Biochemist: What are the two sequences?

Structural biologist: The target is the small ribosomal subunit protein bS18 from Actinomycetota: MTRRVPNRRRRRPKGPKTIRKRPCPGCSQMKCDNTKVPYVDYKELDTLGRFISERGKIRSRRVTGACAQYQRRVAIAIKNAREMALLPYTKSPR

The starting binder is a nanobody, numbered sequentially along its chain: DVQLQASGGGSVQAGGSLRLSCVASQNINSFLFMGWYRQVPGSQRERVALITDGGPVYAGSVEGRFTISRDNAKNSIYLQMNNLKPEDSAVYYCRAFSGGEYWGQGTQVTVSS

Biochemist: Where does it sit?

Structural biologist: The structures are models, so every effect on binding is a prediction, not a measurement. The site combines a hydrophobic patch, including target Leu45, Leu86, Leu87 and Pro88, with charged residues. Binder Arg47 forms salt bridges with target Glu44 and Asp46, binder Arg95 with Asp46, and binder Asp53 with Lys91. This design is our first reference.

Biochemist: The first mutant has L32S in CDR1, V57I in CDR2 and F97R in CDR3. What happens?

Structural biologist: Originally, Leu32 packs on target Ile52 and Pro88, Val57 grazes Leu86, and Phe97 rests on Gly49. Predicted affinity rises, and this becomes the reference. Ser32 keeps the Pro88 contact, Ile57 packs on target Leu45 and Leu86, and Arg97 hydrogen-bonds to the Gly49 backbone while lying against Arg50, despite the nearby positive Arg59. Any of the replacements could contribute.

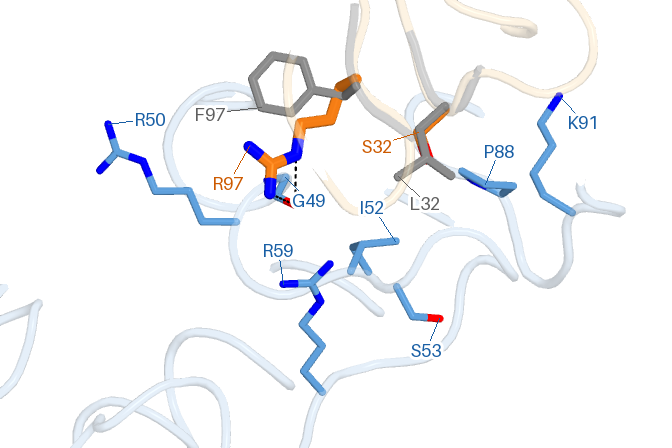
L32S and F97R near target Gly49, Arg50, Ile52 and Pro88, with old side chains gray, new ones orange and target residues blue. Only one of the repeated predictions is pictured each time, with dashes for its possible hydrogen bonds; a bond that most other predictions lack is treated as absent in the text.

Biochemist: What about F33M, D53E and S98A?

Structural biologist: Phe33 in CDR1 covers target Leu45 and Leu87, Asp53 pairs with Lys91, and Ser98 brushes Glu54. The predicted loss is large, with no reliable pose. Disturbed packing or a shifted salt bridge could be responsible.

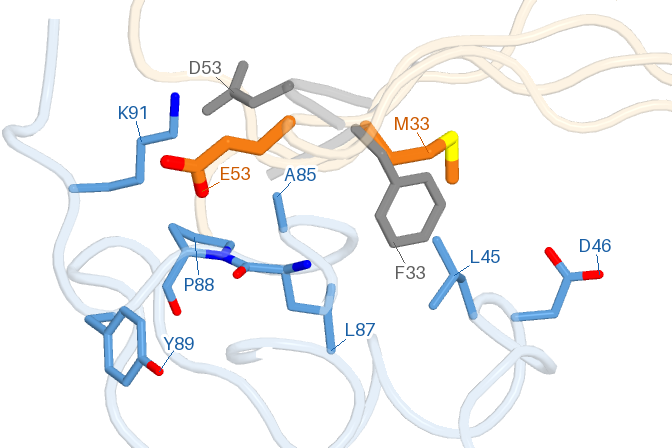
D53E and F33M overlaid on the reference pose, near target Leu45, Leu87 and Lys91.

Biochemist: And S32Y, I57V and R97Y together?

Structural biologist: Ser32 touches target Pro88, Ile57 meets Leu45 and Leu86, and Arg97 bonds to Gly49. Predicted affinity falls sharply, and the binder cannot be placed with confidence. The tyrosines may crowd the interface, but their effects are not separated.

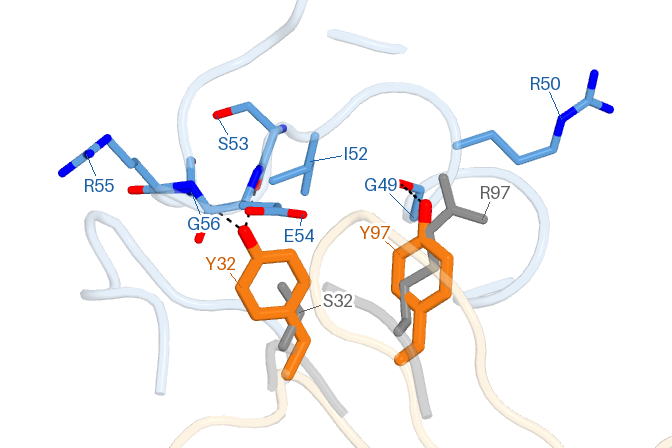
S32Y and R97Y near target Gly49, Arg50 and Ile52.

Biochemist: Suppose R97Y comes with N29D and G55N?

Structural biologist: Besides Arg97's contacts with target Gly49 and Arg50, Asn29 makes a backbone hydrogen bond to Lys91, while Gly55 has no steady partner. The result is a predicted loss. Asp29 keeps its bond, Asn55 skims target Leu86, and binder Asp53 gains a backbone bond to Ala85. Tyr97 still bonds to Gly49 but leaves Arg50, which may be part of the cost.

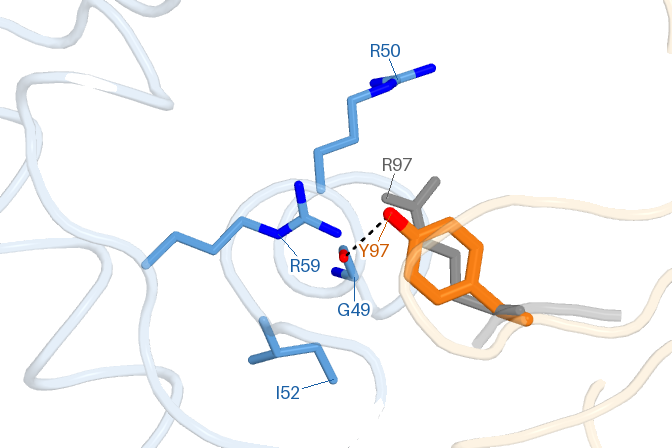
R97Y beside target Gly49, Arg50, Ile52 and Arg59.

Biochemist: How does N29D fare with S30D and T52Y?

Structural biologist: Asn29 bonds to target Lys91, Ser30 lies against Arg94, and Thr52 in CDR2 packs on Leu86. There is a large predicted loss and no dependable pose. Tyrosine may be too big for the threonine's space, though the aspartates could also matter.

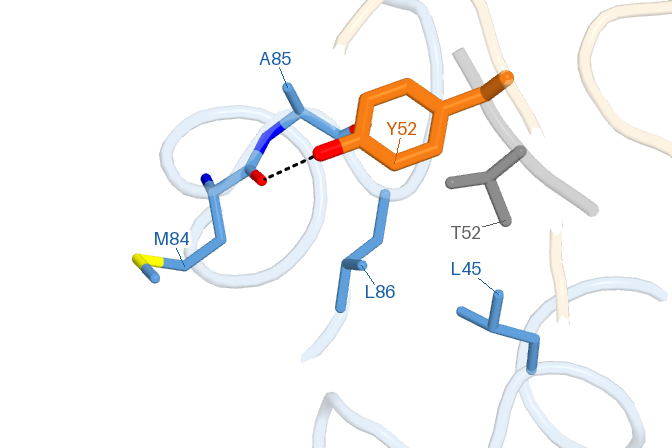
T52Y near target Leu45, Met84, Ala85 and Leu86.

Biochemist: What does R97L do alone?

Structural biologist: It removes the arginine that bonds to target Gly49 and packs on Arg50. Predicted affinity falls a long way. Leu97 touches Gly49 and Ile52, but its side chain cannot donate a hydrogen bond, and binder Ile57 slips off target Leu45. Hydrophobic contact apparently does not make up for what arginine offers.

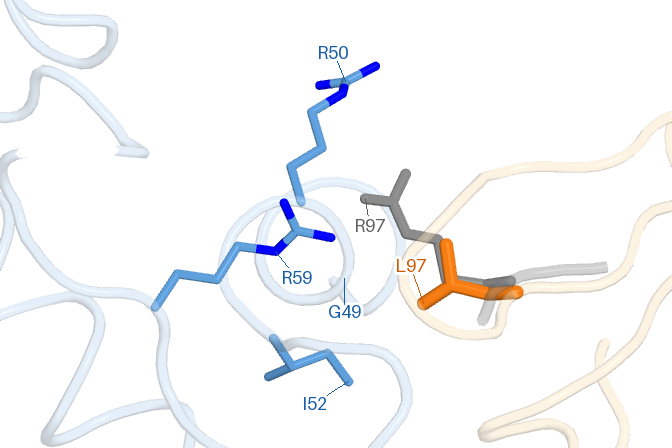
R97L with target Gly49, Arg50, Ile52 and Arg59.

Biochemist: And S32A?

Structural biologist: Ser32 sits against target Pro88. This gives a predicted gain, and the reference now carries Ala32. The contact partner is unchanged, so the reason is an inference: a methyl group probably suits the nonpolar proline ring better than a hydroxyl that prefers water.

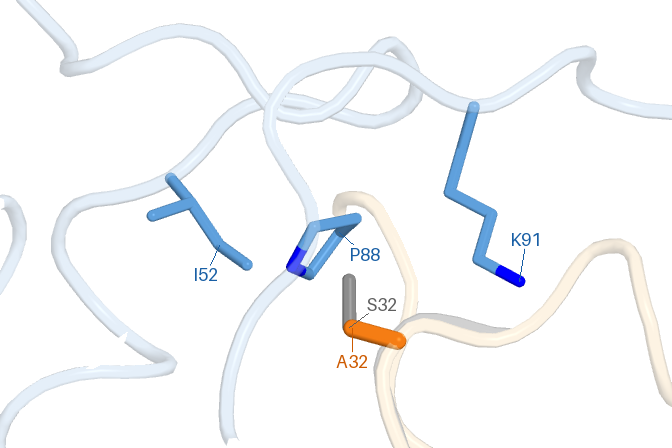
S32A near target Ile52, Pro88 and Lys91.

Biochemist: What comes of A32L, R97L and G99S?

Structural biologist: Ala32 touches target Pro88, Arg97 engages Gly49 and Arg50, and Gly99 has a backbone bond to Arg59. The models give a large predicted loss. Leu32 reaches target Ile52, but Leu97 lacks the Gly49 bond and Ser99 trades Arg59 for Glu54. Binder Phe33 also leaves Leu87, and binder Arg95 nears the like-charged Arg50. R97L was costly alone, so it may explain much of this.

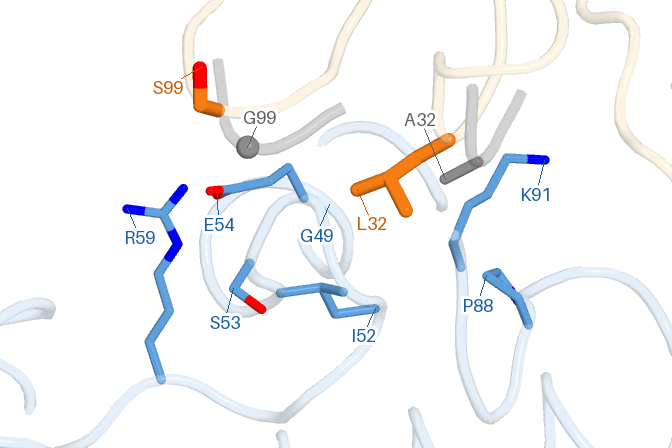
A32L and G99S near target Ile52, Glu54, Arg59 and Pro88.

Biochemist: What about A32W by itself?

Structural biologist: Ala32 contacts only target Pro88. With tryptophan, predicted affinity falls. The ring spreads over target Ile52, Pro88 and Lys91, yet binder Gly99 loses its bond to Arg59. Bulk here may push CDR3 out of position, so more contact need not help.

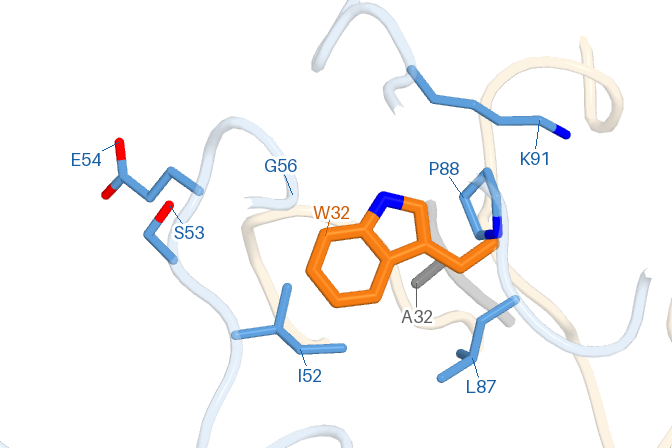
A32W among target Ile52, Pro88 and Lys91.

Biochemist: And N29M?

Structural biologist: Asn29 in CDR1 meets target Lys91 through a backbone hydrogen bond. A large predicted loss follows. Met29 retains that bond, but binder Phe31 loses its own bond to Lys91, and the Asp53 salt bridge breaks. New bonds from binder Ser98 and Gly99 to target Glu54 do not compensate. Asparagine may help shape the loop around the lysine.

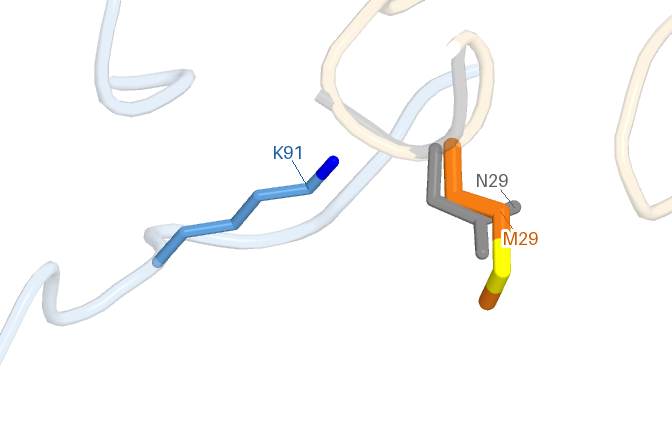
N29M beside target Lys91.

Biochemist: How does R97S compare?

Structural biologist: Arg97 reaches the backbone of target Gly49 and lies along Arg50. Serine brings a predicted loss. It hardly meets Gly49, although binder Phe33 now packs there. Being polar seems insufficient without the length.

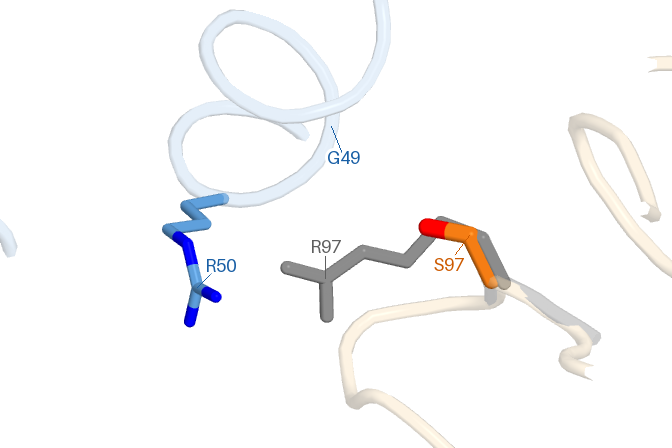
R97S with target Gly49 and Arg50.

Biochemist: What if CDR2 takes D53E, G54Y and I57V?

Structural biologist: Asp53 pairs with target Lys91, Gly54 bonds backbone to backbone with Ala85, and Ile57 covers Leu45 and Leu86. Predicted affinity falls steeply, and no credible pose emerges. A ring in place of glycine might block the close backbone approach, but that replacement is not isolated.

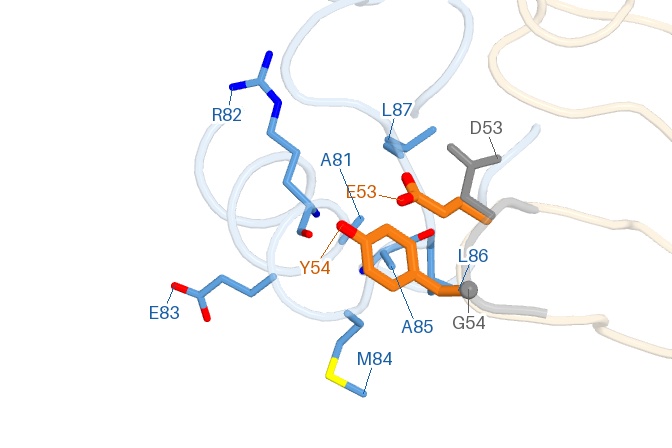
G54Y and D53E overlaid on the reference pose, near target Met84, Ala85 and Leu86.

Biochemist: Does R97D change things?

Structural biologist: It reverses the charge of a residue touching target Gly49 and Arg50. The outcome is a predicted loss. Asp97 only grazes Gly49 and forms no salt bridge with the target's arginines. Like serine, it is probably too short.

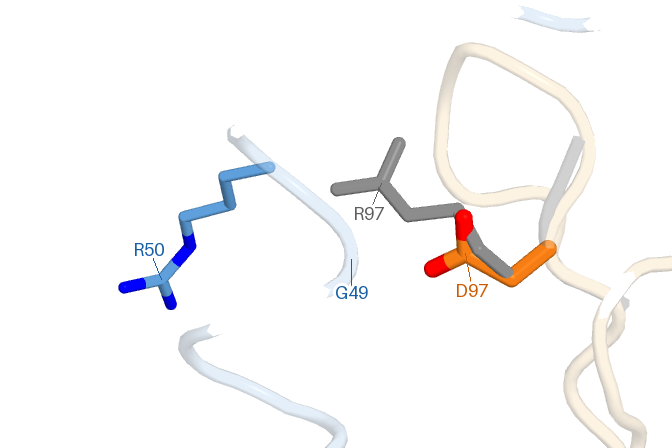
R97D with target Gly49 and Arg50.

Biochemist: And F33S, T52D and I57P?

Structural biologist: Phe33, Thr52 and Ile57 together cover target Leu45, Leu86 and Leu87. This mutant shows a large predicted loss, with no trustworthy pose. Removing a ring, putting a charge against leucine and adding a proline could each spoil that packing.

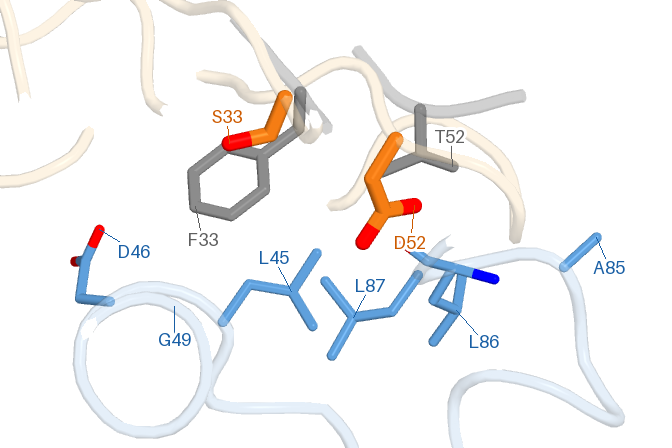
F33S and T52D overlaid on the reference pose, near target Leu45, Leu86 and Leu87.

Biochemist: What about S30A, F31M and G100I?

Structural biologist: Ser30 rests on target Arg94, Phe31 has a backbone bond to Lys91, and Gly100 brushes Arg59. Predicted affinity falls. Ala30 shifts to target Pro93, Met31 loses the bond and barely reaches Lys91, and Ile100 stays marginal. A looser hold on the target's tail is a plausible cause.

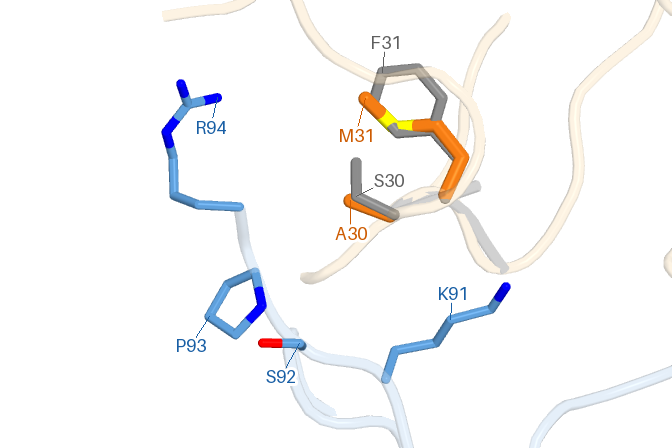
S30A and F31M along target Lys91, Ser92, Pro93 and Arg94.

Biochemist: What does F33P do?

Structural biologist: Phe33 lies across target Leu45 and Leu87. The predicted loss is large, and the models settle on no convincing pose. Proline removes the aromatic surface and constrains the backbone, so either packing or the binder's local fold could suffer.

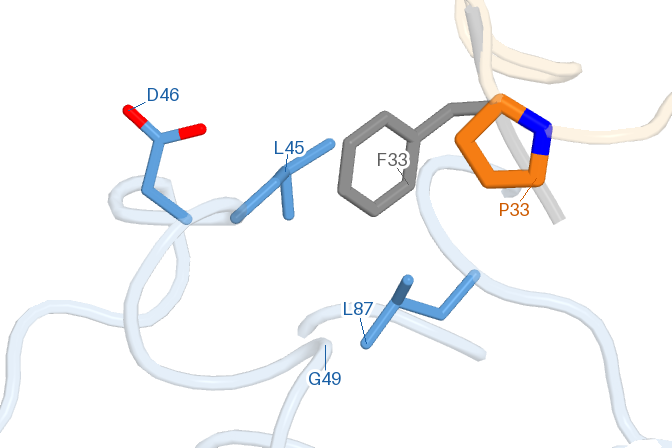
F33P overlaid on the reference pose, near target Leu45, Asp46, Gly49 and Leu87.

Biochemist: And I57V on its own?

Structural biologist: Ile57 packs on target Leu45 and Leu86. Predicted affinity is essentially unchanged, and the reference keeps isoleucine. Val57 just skims Leu86, so the extra packing seems to add little. The first mutant's predicted gain probably owes more to binder positions 32 and 97.

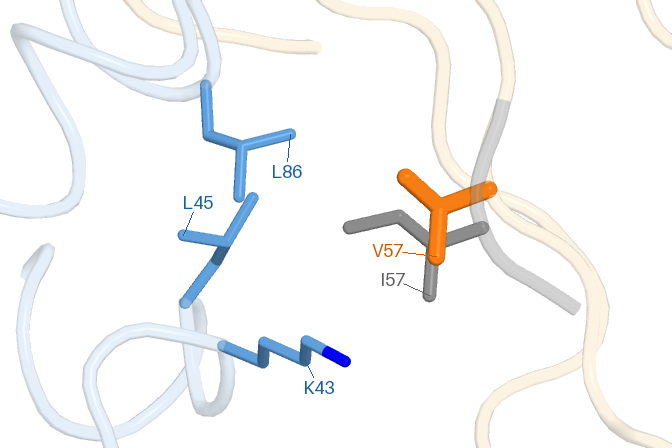
I57V near target Lys43, Leu45 and Leu86.

Biochemist: How about T52R?

Structural biologist: Thr52 nestles against target Leu86. Predicted affinity falls heavily, leaving no reliable pose. A long, charged side chain probably fits this nonpolar spot poorly, consistent with the mutants carrying tyrosine or aspartate there.

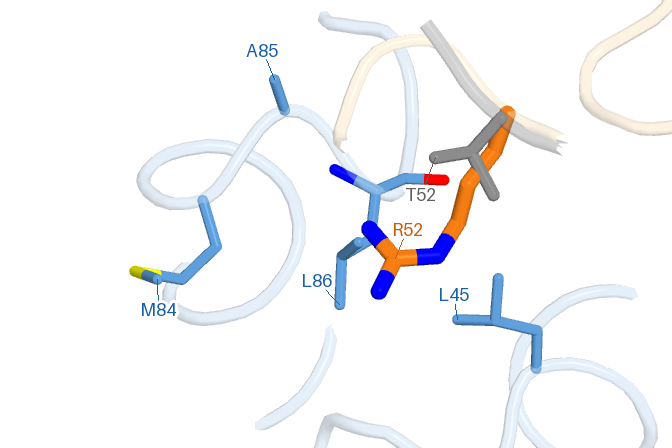
T52R overlaid on the reference pose, near target Leu45, Met84, Ala85 and Leu86.

Biochemist: And D53E alone?

Structural biologist: Asp53 forms the salt bridge to target Lys91. Lengthening it gives a predicted loss. Glu53 keeps the bridge, but binder Ile57 leaves target Leu45 and Leu86, and binder Arg97 loses its Gly49 bond. Fitting the extra methylene may shift the whole binder.

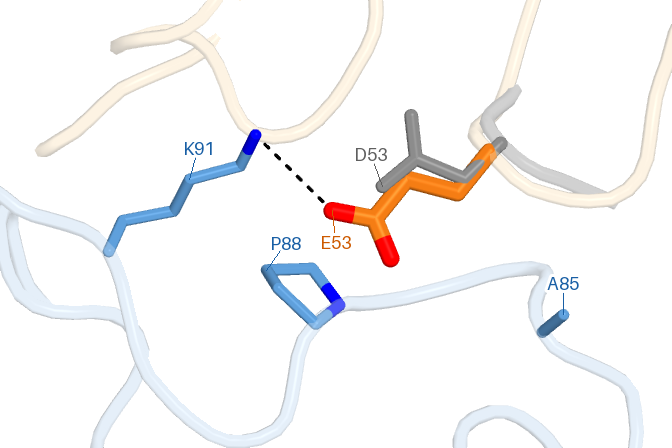
D53E near target Ala85, Pro88 and Lys91.

Biochemist: Which design comes out best overall?

Structural biologist: The one carrying L32A, V57I and F97R: DVQLQASGGGSVQAGGSLRLSCVASQNINSFAFMGWYRQVPGSQRERVALITDGGPIYAGSVEGRFTISRDNAKNSIYLQMNNLKPEDSAVYYCRARSGGEYWGQGTQVTVSS

It shows a large predicted gain over the start, with moderate confidence in the modeled interface.

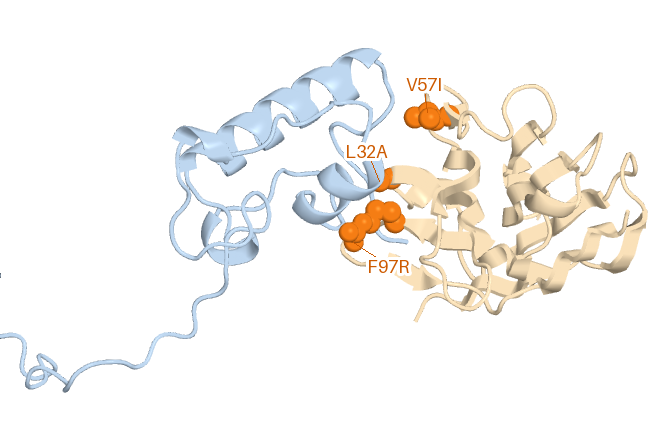
The final complex, with the target pale blue, the binder pale orange and side chains that differ from the start as orange spheres.

Biochemist: So what does this target want from a binder?

Structural biologist: The predictions favor close-fitting cover for its leucines: binder Phe33 on Leu45 and Leu87, compact Thr52 on Leu86, and either isoleucine or valine at 57. Against target Pro88, they favor a small nonpolar residue at binder position 32, with alanine doing best. At 97 they favor arginine, which is long enough to bond to the target's Gly49 backbone and pack on Arg50.

Target Lys91 is best served by binder Asp53, with Asn29 and Phe31 supplying backbone bonds. Binder Tyr37, Arg47 and Arg95 engage target Asp46 at the start and the end, but no mutant tests them. Binder Gly54 and Gly99 make backbone bonds to target Ala85 and Arg59, and are replaced only in combinations.

The predictions argue against bulk at binder position 32, long or charged side chains at 52, proline at 33, methionine at 29, glutamate at 53, and leucine or short side chains at 97.